# Antibody Fv variants against ribosome modulation factor

The target was ribosome modulation factor from *Aureimonas endophytica*.

Target sequence: MDRNVIDEAARLRAKVMNEGAKAAREGGRRSENPYPADTEDWLVWRDGYEQQSAWMELGRGEYRASGDADVAPRH

Starting heavy (HC) and light (LC) chains, each numbered sequentially: VH: EVQLLESGGDLIQPGGSLRLSCAASGVTDDDYVDSWVRQAPGKGLEWVSIINDSGLSLYADSVKGRFTISRDNSKNTLYLQMHSLRAEDTAVYYCARRDLERGEEVWGKGTTVTVSS VL: DIVMTQSPSFLSASVGDRVTITCRASQGVDKELAWYQQKPGKAPKLLIQAASTLQSGVPSRFSGSGSGTEFTLTISSLQPEDFATYYCQQLIQPPATFGQGTKVEIK

Structure prediction before any mutation:
Amino acid sequence: MDRNVIDEAARLRAKVMNEGAKAAREGGRRSENPYPADTEDWLVWRDGYEQQSAWMELGRGEYRASGDADVAPRH
Amino acid sequence: EVQLLESGGDLIQPGGSLRLSCAASGVTDDDYVDSWVRQAPGKGLEWVSIINDSGLSLYADSVKGRFTISRDNSKNTLYLQMHSLRAEDTAVYYCARRDLERGEEVWGKGTTVTVSS
Amino acid sequence: DIVMTQSPSFLSASVGDRVTITCRASQGVDKELAWYQQKPGKAPKLLIQAASTLQSGVPSRFSGSGSGTEFTLTISSLQPEDFATYYCQQLIQPPATFGQGTKVEIK
């Protein structure tokens, strides 16, 4: 297999994963996965989405600005 | 005014296992996350893993499946369980805690792991 | 993974100089960028979060700017205690990659 073909497939996979991650950052729903179910692209998009969702649940990569009010301890 | 102190670094053979500890002294009232970051000799910083107080965790691909981050909240201690160690895992391992409300971050002094035949 | 590339890798400067370090991301990271200082044998110290927000206790001679893919750390008048290695880190997505570092040495 040509190295350029392998490299391009890896770039396309990364692009699809980033689409899923971007959707999670923008508040999109899991049901908005644009790829046909059970295809490789669908799975890659989902993995990007879920990894980013976890990252944001960890308090990273999100809008946690408390500029006008600090949230009091809640429990 | 949390302080972090790592321990458990050692010289170990490839394929070995090792558990790092990061003891926190002081109380963190706000939500926080704990991370492991490593630095190979003469090299830059590499993010390894992160965990929050509920146990949600993520890993760098280079360690996924071999390393496990965990916490014992009763001991205020963060762990990194390492298996199947490789030469490229040789590094100083730092733990860090980030306060999510104030954005303050504290680091431990590091503990050294050397993986060599 | 998002690749963070710092420029320059090495910088020789005198006390009092204005120093600028750049960090470029291989894709957009909005303002989710931090700057760290590390002295030999010590842990990194967070200087700036969210591209431009100085951490408590960091001297005002440090400043950060940028958004998207290009960021700068500026030291307006270099002091003896500022000779160190500086790292940027993106925090938009995992893995939270660092730049390769910029070592600032005395001339």
């Amino acid at each position: 297999m040509d190295r350029n073909v392998i490299d391009e497939a890896a770039r396309l996979r990364a692009k699809v994963m980033n689409e899923g991650a971007k959707a999670a950052r923008e508040g999109g729903r899991r049901s908005e996965n644009p790829y046909p179910a059970d295809t490789e692209d669908w799975l890659v998009w989902r993995d990007g989405y879920e990894q980013q969702s976890a990252w944001m649940e960890l308090g990273r990569g999100e809008y946690r600005a408390s500029g006008d009010a600090d949230v009091a301890p809640r429990h | 005014e949390v302080q972090l102190l790592e321990s458990g670094g050692d010289l170990i053979q490839p394929g070995g296992s090792l558990r790092l500890s990061c003891a926190a002294s002081g109380v963190t009232d706000d939500d926080y996350v704990d991370s492991w970051v490593r630095q190979a000799p003469g090299k830059g910083l590499e993010w390894v893993s992160i965990i929050n107080d509920s146990g949600l965790s993520l890993y760098a691909d280079s360690v996924k499946g071999r390393f496990t981050i965990s916490r014992d909240n009763s001991k205020n201690t963060l762990y990194l369980q390492m298996h199947s160690l490789r030469a490229e895992d040789t590094a100083v391992y730092y733990c860090a805690r980030r306060d999510l409300e104030r954005g303050e971050e504290v680091w431990g002094k590091g503990t050294t792991v050397t993986v060599s035949s | 993974d998002i690749v963070m590339t710092q420029s320059p890798s090495f910088l020789s400067a005198s006390v009092g100089d204005r120093v600028t370090i750049t960090c470029r991301a291989s894709q957009g990271v909005d303002k989710e960028l931090a700057w760290y200082q590390q002295k030999p044998g010590k842990a990194p110290k967070l200087l700036i979060q969210a591209a431009s927000t100085l951490q408590s206790g960091v001297p005002s001679r440090f400043s950060g700017s940028g958004s998207g893919t290009e960021f700068t750390l500026t030291i307006s008048s270099l002091q003896p205690e500022d000779f160190a290695t500086y790292y940027c880190q993106q925090l938009i997505q995992p893995p939270a990659t660092f730049g390769q570092g910029t070592k600032v040495e005395i001339k």

All structures and changes in binding were computed, and none was measured.

## HC N52Y with LC E32K and L91M

With HC N52Y, LC E32K and LC L91M, predicted affinity decreased sharply. HC Asn52 had rested against target Leu58 and LC Glu32 against target Gly61, while the LC Leu91 backbone hydrogen-bonded to target Trp55 and Gly61. The variant could not be placed reliably, leaving the cause unknown.

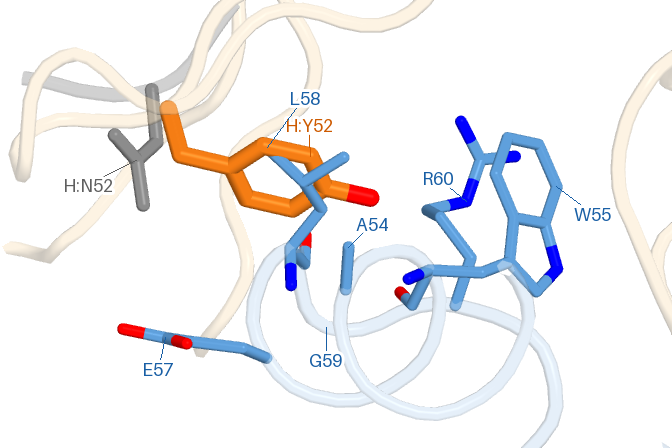
HC N52Y laid onto the earlier pose near target Leu58, with the old side chain gray, the new one orange and target residues blue. Here and below, any dashes link polar atoms that lie close in one sampled model; the text follows the consensus of the predictions, so the two can differ.

## LC Q27R, E32I and P94E

LC Q27R, E32I and P94E made the modelled interface deteriorate greatly. LC Gln27 had hydrogen-bonded to target Asn18, and LC Pro94 had lain against target Gln51 and Trp55. No dependable pose emerged, although a carboxylate may be a poor substitute for proline beside an indole ring.

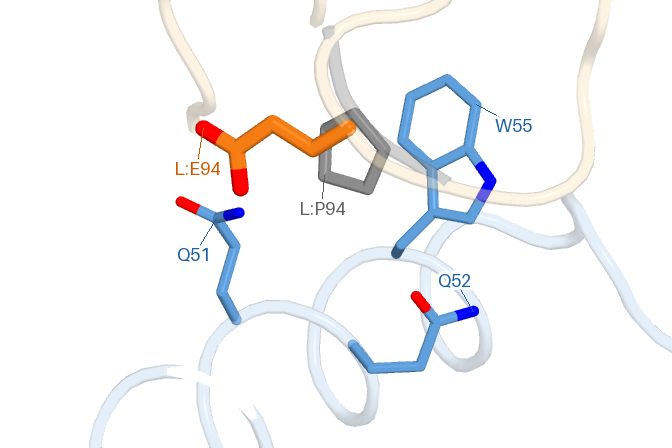
LC P94E overlaid on the earlier pose, with target Gln51, Gln52 and Trp55.

## HC V33K with LC Q93R and P94S

Predicted affinity decreased steeply with HC V33K, LC Q93R and LC P94S. The new contacts were uncertain. In the starting geometry, lysine would meet hydrophobic target Leu58, and arginine would replace a hydrogen-bond partner of target Arg25 with a like charge.

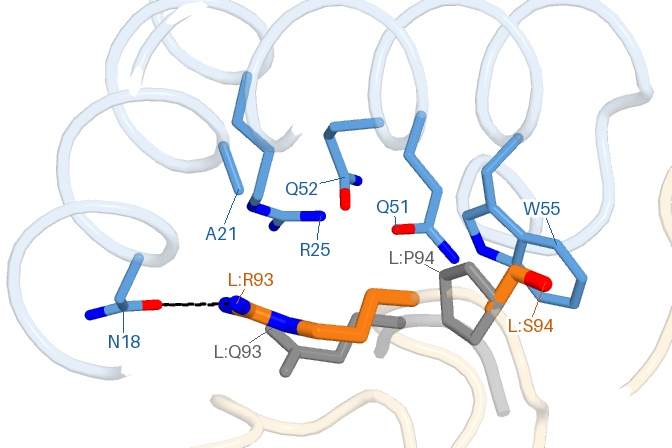
LC Q93R and P94S near target Arg25, Gln51 and Trp55.

## HC L56Y with LC L91Q

The modelled interface deteriorated severely with HC L56Y and LC L91Q. HC Leu56 had fitted against target Ala54, Glu57 and Leu58, where tyrosine may have been too bulky. Without a trustworthy pose, the contacts could not explain the loss.

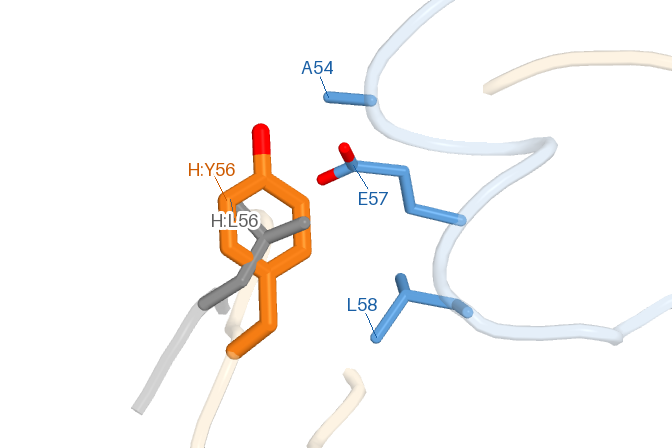
HC L56Y beside target Ala54, Glu57 and Leu58.

## LC E32S, Q93L and P94R

LC E32S, Q93L and P94R brought a large decrease in predicted affinity. The binding geometry was unresolved, but a leucine side chain cannot reproduce the hydrogen bond from LC Gln93 to target Arg25, and the proline beside target Trp55 was again removed.

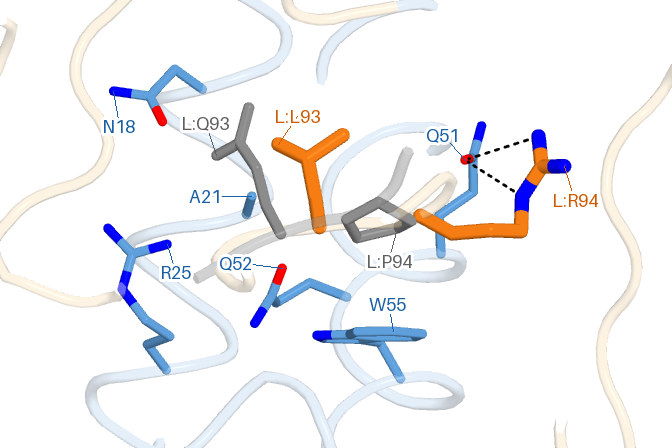
LC Q93L and P94R with target Arg25, Gln51 and Trp55.

## LC E32D, I92G and Q93E

With LC E32D, I92G and Q93E, the modelled interface deteriorated greatly, and the starting design remained the best so far. LC Ile92 had leaned on target Arg25 while its backbone hydrogen-bonded to target Gln52 and Trp55. Glycine may have loosened this loop, though no reliable pose was available to show it.

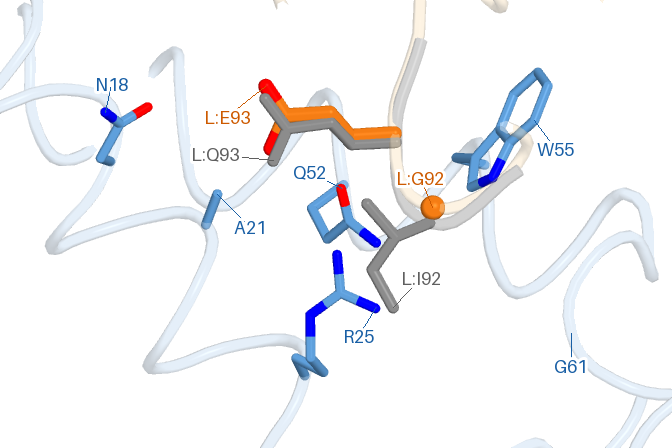
LC I92G and Q93E near target Arg25, Gln52 and Trp55.

## HC D29F and V33T

HC D29F and V33T increased predicted affinity, and both were carried forward. Threonine, similar in shape to valine, preserved the contact with target Leu58, whereas HC position 29 had no consistent contact before or after. HC Ile50 now also reached target Leu58, and LC Leu91 reached target Arg60. Closer packing may explain the gain, but neither mutation was tested alone.

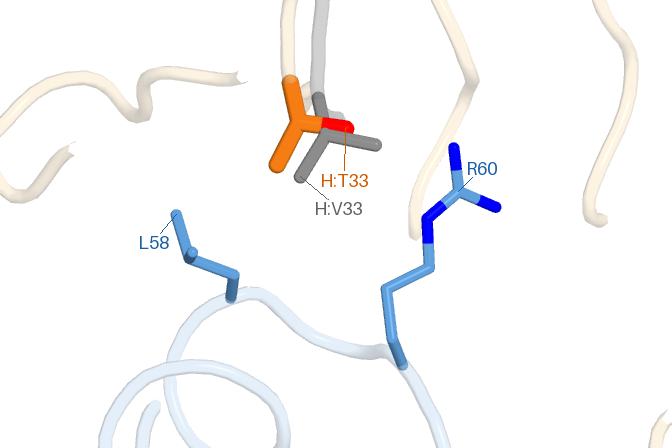
HC V33T with target Leu58 and Arg60.

## HC S54D, R98Y and E101R

The modelled interface improved with HC S54D, R98Y and E101R, making this variant the best design so far. HC Arg98 had hydrogen-bonded to the target Gly59 backbone but held a positive charge near target Arg60. Tyrosine still packed against Arg60 without that repulsion, a plausible benefit that was not isolated. HC positions 54 and 101 made no persistent contact.

Elsewhere, HC Leu100 met target Gly59, LC Tyr36 hydrogen-bonded to target Arg60, and LC Gln49 met target Tyr63. HC Ile50 left target Leu58, and LC Leu91 lost its backbone bond to target Gly61.

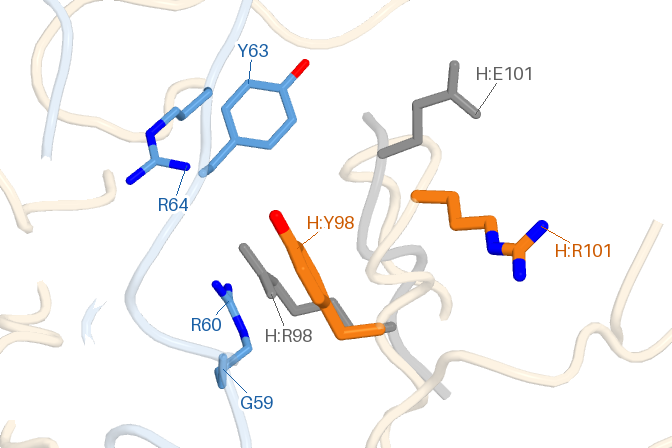
HC R98Y and E101R with target Gly59, Arg60, Tyr63 and Arg64.

## LC Q27W, A50W and Q93T

LC Q27W, A50W and Q93T left predicted affinity essentially unchanged and were not kept. LC Trp27 lay against target Lys15 and Asn18, while LC Trp50 covered target Tyr63 and Arg64 and bonded to the Glu62 backbone. LC Thr93 hydrogen-bonded to target Gln52. These gains may have been offset by lost hydrogen bonds to target Asn18 and Arg25 and lost packing elsewhere on Gly61 and Tyr63.

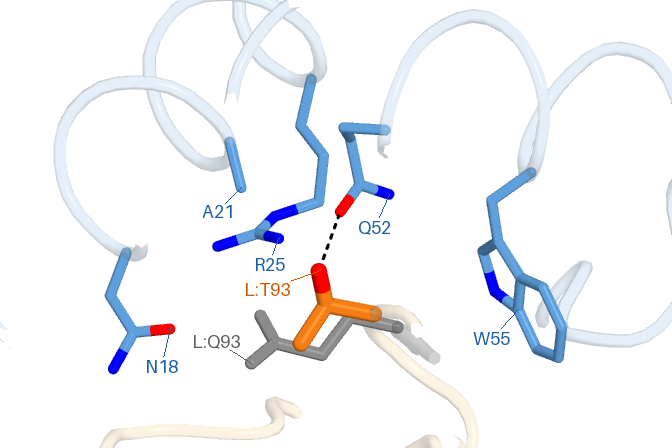
LC Q93T near target Asn18, Arg25 and Gln52.

## HC I51V with LC Q49N and L91D

Predicted affinity decreased with HC I51V, LC Q49N and LC L91D. LC Asp91 formed a salt bridge with target Arg60 but gave up leucine's packing against target Trp55. In the shifted pose, Arg60 lost its bonds to HC Glu105 and LC Tyr36, and LC positions 49 and 53 left target Tyr63. HC position 51 stayed peripheral. The new charge pair apparently did not repay these losses.

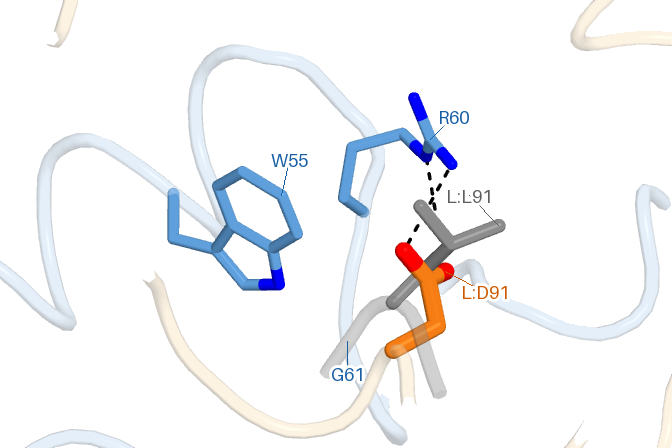
LC L91D with target Trp55, Arg60 and Gly61.

## HC L56I and Y98Q

HC L56I and Y98Q caused a large deterioration of the modelled interface. Isoleucine retained leucine's partners, and glutamine hydrogen-bonded to target Arg60. However, the pose moved, separating LC Tyr36 from target Arg60 and LC Gln49 and Thr53 from target Tyr63. HC Asp54 also approached the like-charged target Glu57. These indirect effects may have outweighed the new bond.

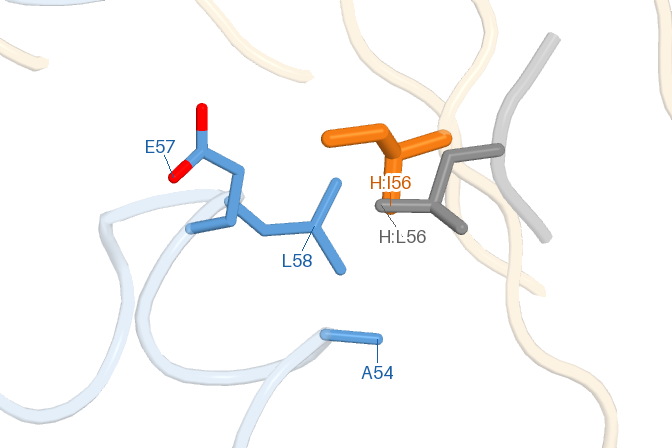
HC L56I beside target Ala54, Glu57 and Leu58.

## HC L58M and L100F

The variant carrying HC L58M and L100F showed decreased predicted affinity. Methionine kept contact with target Ala54, Trp55 and Leu58 but not Gln51, and phenylalanine simply took over the contact with target Gly59. A shift in pose broke the hydrogen bond from HC Lys64 to target Gln51 and reduced LC packing on target Trp55 and Tyr63, suggesting a poorer overall fit.

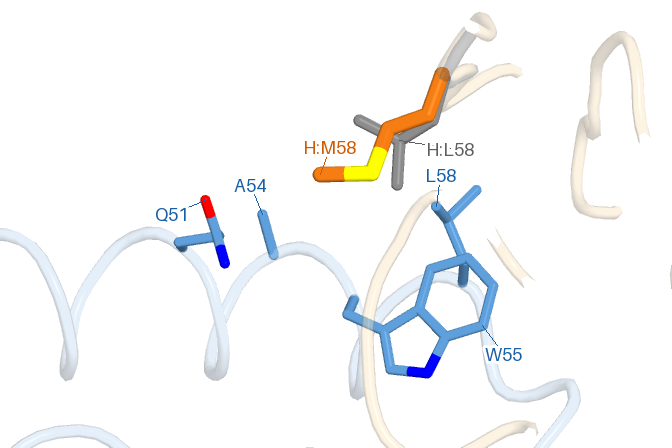
HC L58M near target Gln51, Ala54, Trp55 and Leu58, with the old binder laid onto the new pose.

## HC Y98D and G103N with LC A96G

The modelled interface deteriorated with HC Y98D, HC G103N and LC A96G. As the pose shifted, HC Asp98 gained a salt bridge to target Arg60 while HC Glu105 lost its own. LC Gly96 only grazed target Trp55, HC Ile50 left that ring, and HC Asn103 found no lasting partner. Exchanging salt bridges probably offered little to offset the thinner cover on Trp55.

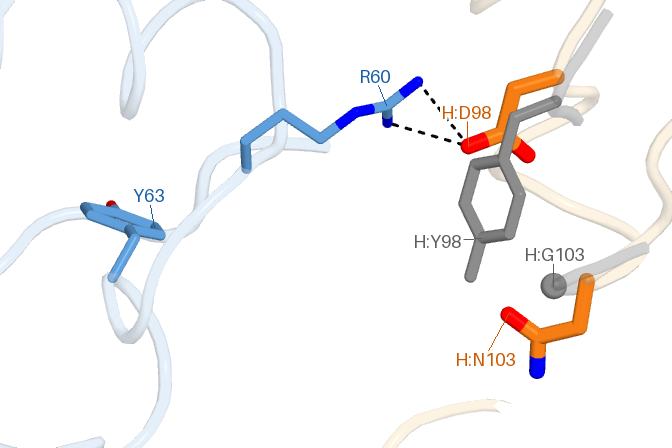
HC Y98D and G103N with target Arg60 and Tyr63.

## HC L56F and Y98W

Combining HC L56F and Y98W decreased predicted affinity. Phenylalanine kept leucine's contacts, and tryptophan spread across target Arg60, Gly61 and Glu62, bonding to the Glu62 backbone. The pose moved, however, and HC Lys64, LC Glu32 and LC Gln49 lost target Gln51, Gly61 and Tyr63, respectively. The larger rings may have gained local contact at the expense of the wider fit.

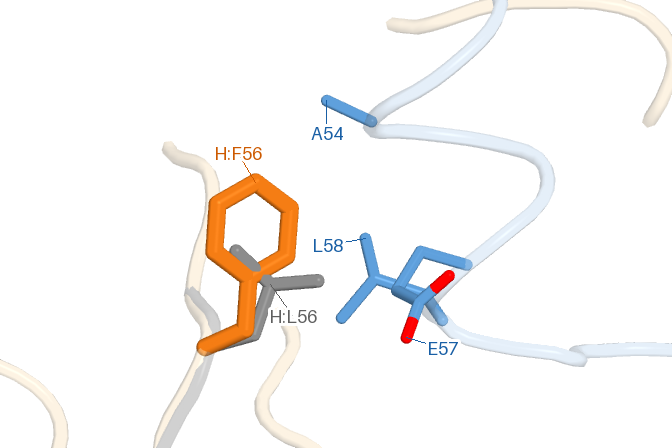
HC L56F near target Ala54, Glu57 and Leu58, with the old binder overlaid on the new pose.

## HC L58R and G103L with LC T53Q

Predicted affinity decreased greatly with HC L58R, HC G103L and LC T53Q. HC Leu58 had spanned target Gln51, Ala54, Trp55 and Leu58, but in the altered pose arginine reached only the last of these. LC Gln53 lost target Tyr63, and HC Leu103 merely brushed target Arg64. Placing a charge on a largely hydrophobic helix face probably contributed.

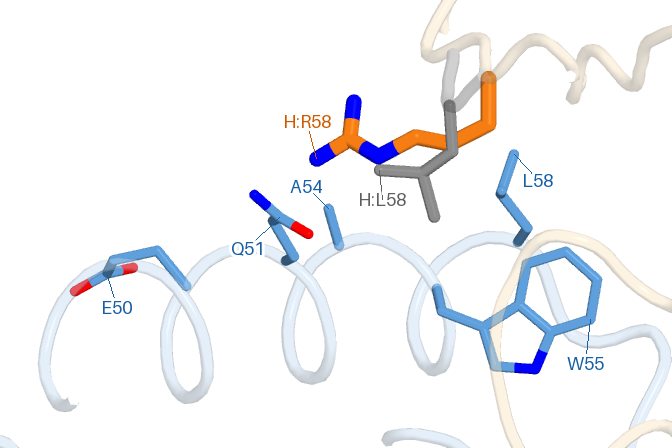
HC L58R with target Gln51, Ala54, Trp55 and Leu58.

## HC L56Q and R102M with LC I92V

With HC L56Q, HC R102M and LC I92V, the modelled interface deteriorated. HC Gln56 retained target Glu57 but lost the nonpolar Ala54 and Leu58. This seemed the likeliest cause, because LC Val92 preserved isoleucine's packing and backbone bonds, and HC Arg102 had only skimmed target Tyr63.

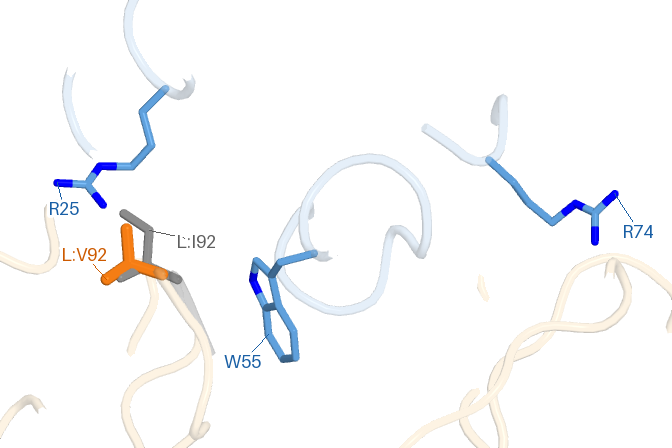
LC I92V near target Arg25, Trp55 and Arg74.

## HC L56V and Y98W with LC E32D

Predicted affinity held about level with HC L56V, HC Y98W and LC E32D, which were not retained. Valine kept leucine's contacts, and tryptophan covered target Arg60 and Gly61 and bonded to the Glu62 backbone. Against this, the shorter LC Asp32 lost target Gly61, HC Lys64 lost target Gln51, and HC Asp54 neared target Glu57. Gains and losses appeared to cancel.

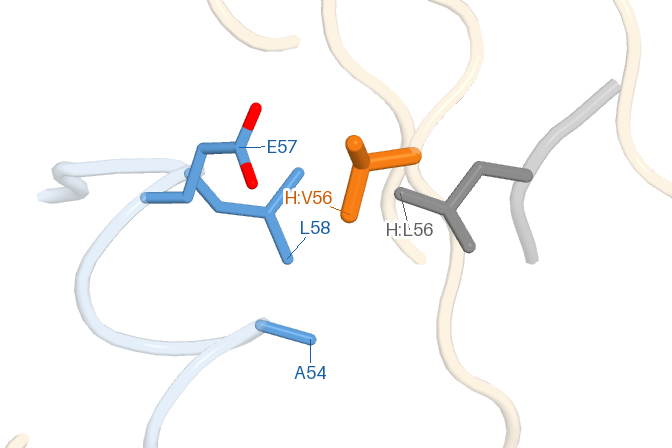
HC L56V beside target Ala54, Glu57 and Leu58.

## HC L56Y and G103L

HC L56Y and G103L made the modelled interface deteriorate sharply. Tyrosine touched the same target residues as leucine, and HC Leu103 made no stable contact. Hydrogen bonds from HC Lys64 to target Gln51 and LC Tyr36 to target Arg60 disappeared, as did LC Gln49 packing on target Tyr63. Added bulk at either position could have been responsible.

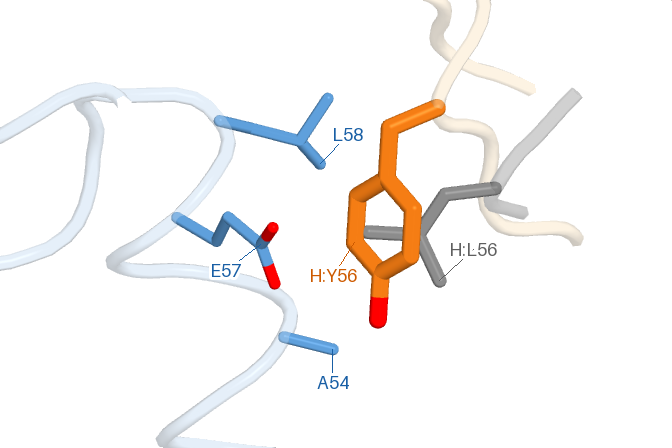
HC L56Y with target Ala54, Glu57 and Leu58.

## HC D29F, V33T, S54D, R98Y and E101R combined

The best design overall carried HC D29F, V33T, S54D, R98Y and E101R with an unchanged LC. Its predicted affinity increased greatly over the start, and its interface was modelled with moderate confidence.

Final sequence: VH: EVQLLESGGDLIQPGGSLRLSCAASGVTFDDYTDSWVRQAPGKGLEWVSIINDDGLSLYADSVKGRFTISRDNSKNTLYLQMHSLRAEDTAVYYCARYDLRRGEEVWGKGTTVTVSS VL: DIVMTQSPSFLSASVGDRVTITCRASQGVDKELAWYQQKPGKAPKLLIQAASTLQSGVPSRFSGSGSGTEFTLTISSLQPEDFATYYCQQLIQPPATFGQGTKVEIK

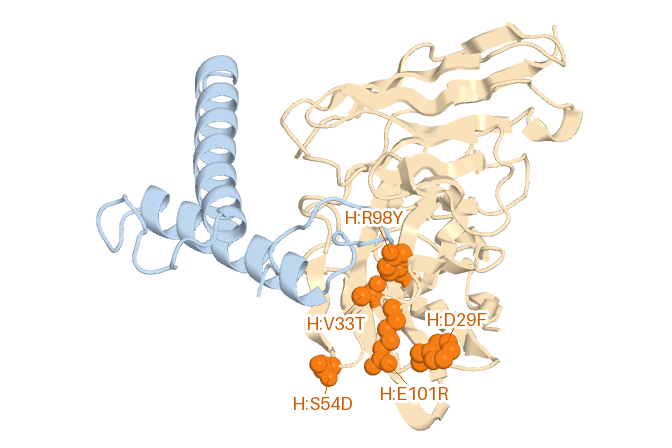
The final complex, with the target pale blue, the binder pale orange and side chains that differ from the start as orange spheres.

Because mutations always came in groups, preferences at single positions remained inferences. The predictions favored nonpolar cover for target Trp55 and its helix, supplied by HC Trp47, Ile50 and Leu58 and LC Leu91, Pro94 and Ala96, with compact HC Thr33 and Asn52 beside target Leu58. Leucine suited HC position 56, and valine was tolerated in one combination, whereas variants with isoleucine, glutamine or an aromatic ring fared worse. The backbone of LC Leu91 and Ile92 bonded to the same helix, and LC Gln27 and Gln93 provided neutral hydrogen-bond partners around target Asn18 and Arg25.

At target Arg60, the predictions favored an uncharged aromatic residue at HC position 98, alongside the HC Glu105 salt bridge and LC Tyr36 hydrogen bond, with LC Gln49 and Thr53 holding target Tyr63. They disfavored variants that put charge on the hydrophobic patch, replaced LC Pro94, introduced glycine at LC position 92 or 96, or enlarged HC Gly103. New bonds to Arg60 brought no predicted benefit when the pose shifted and existing ones were lost.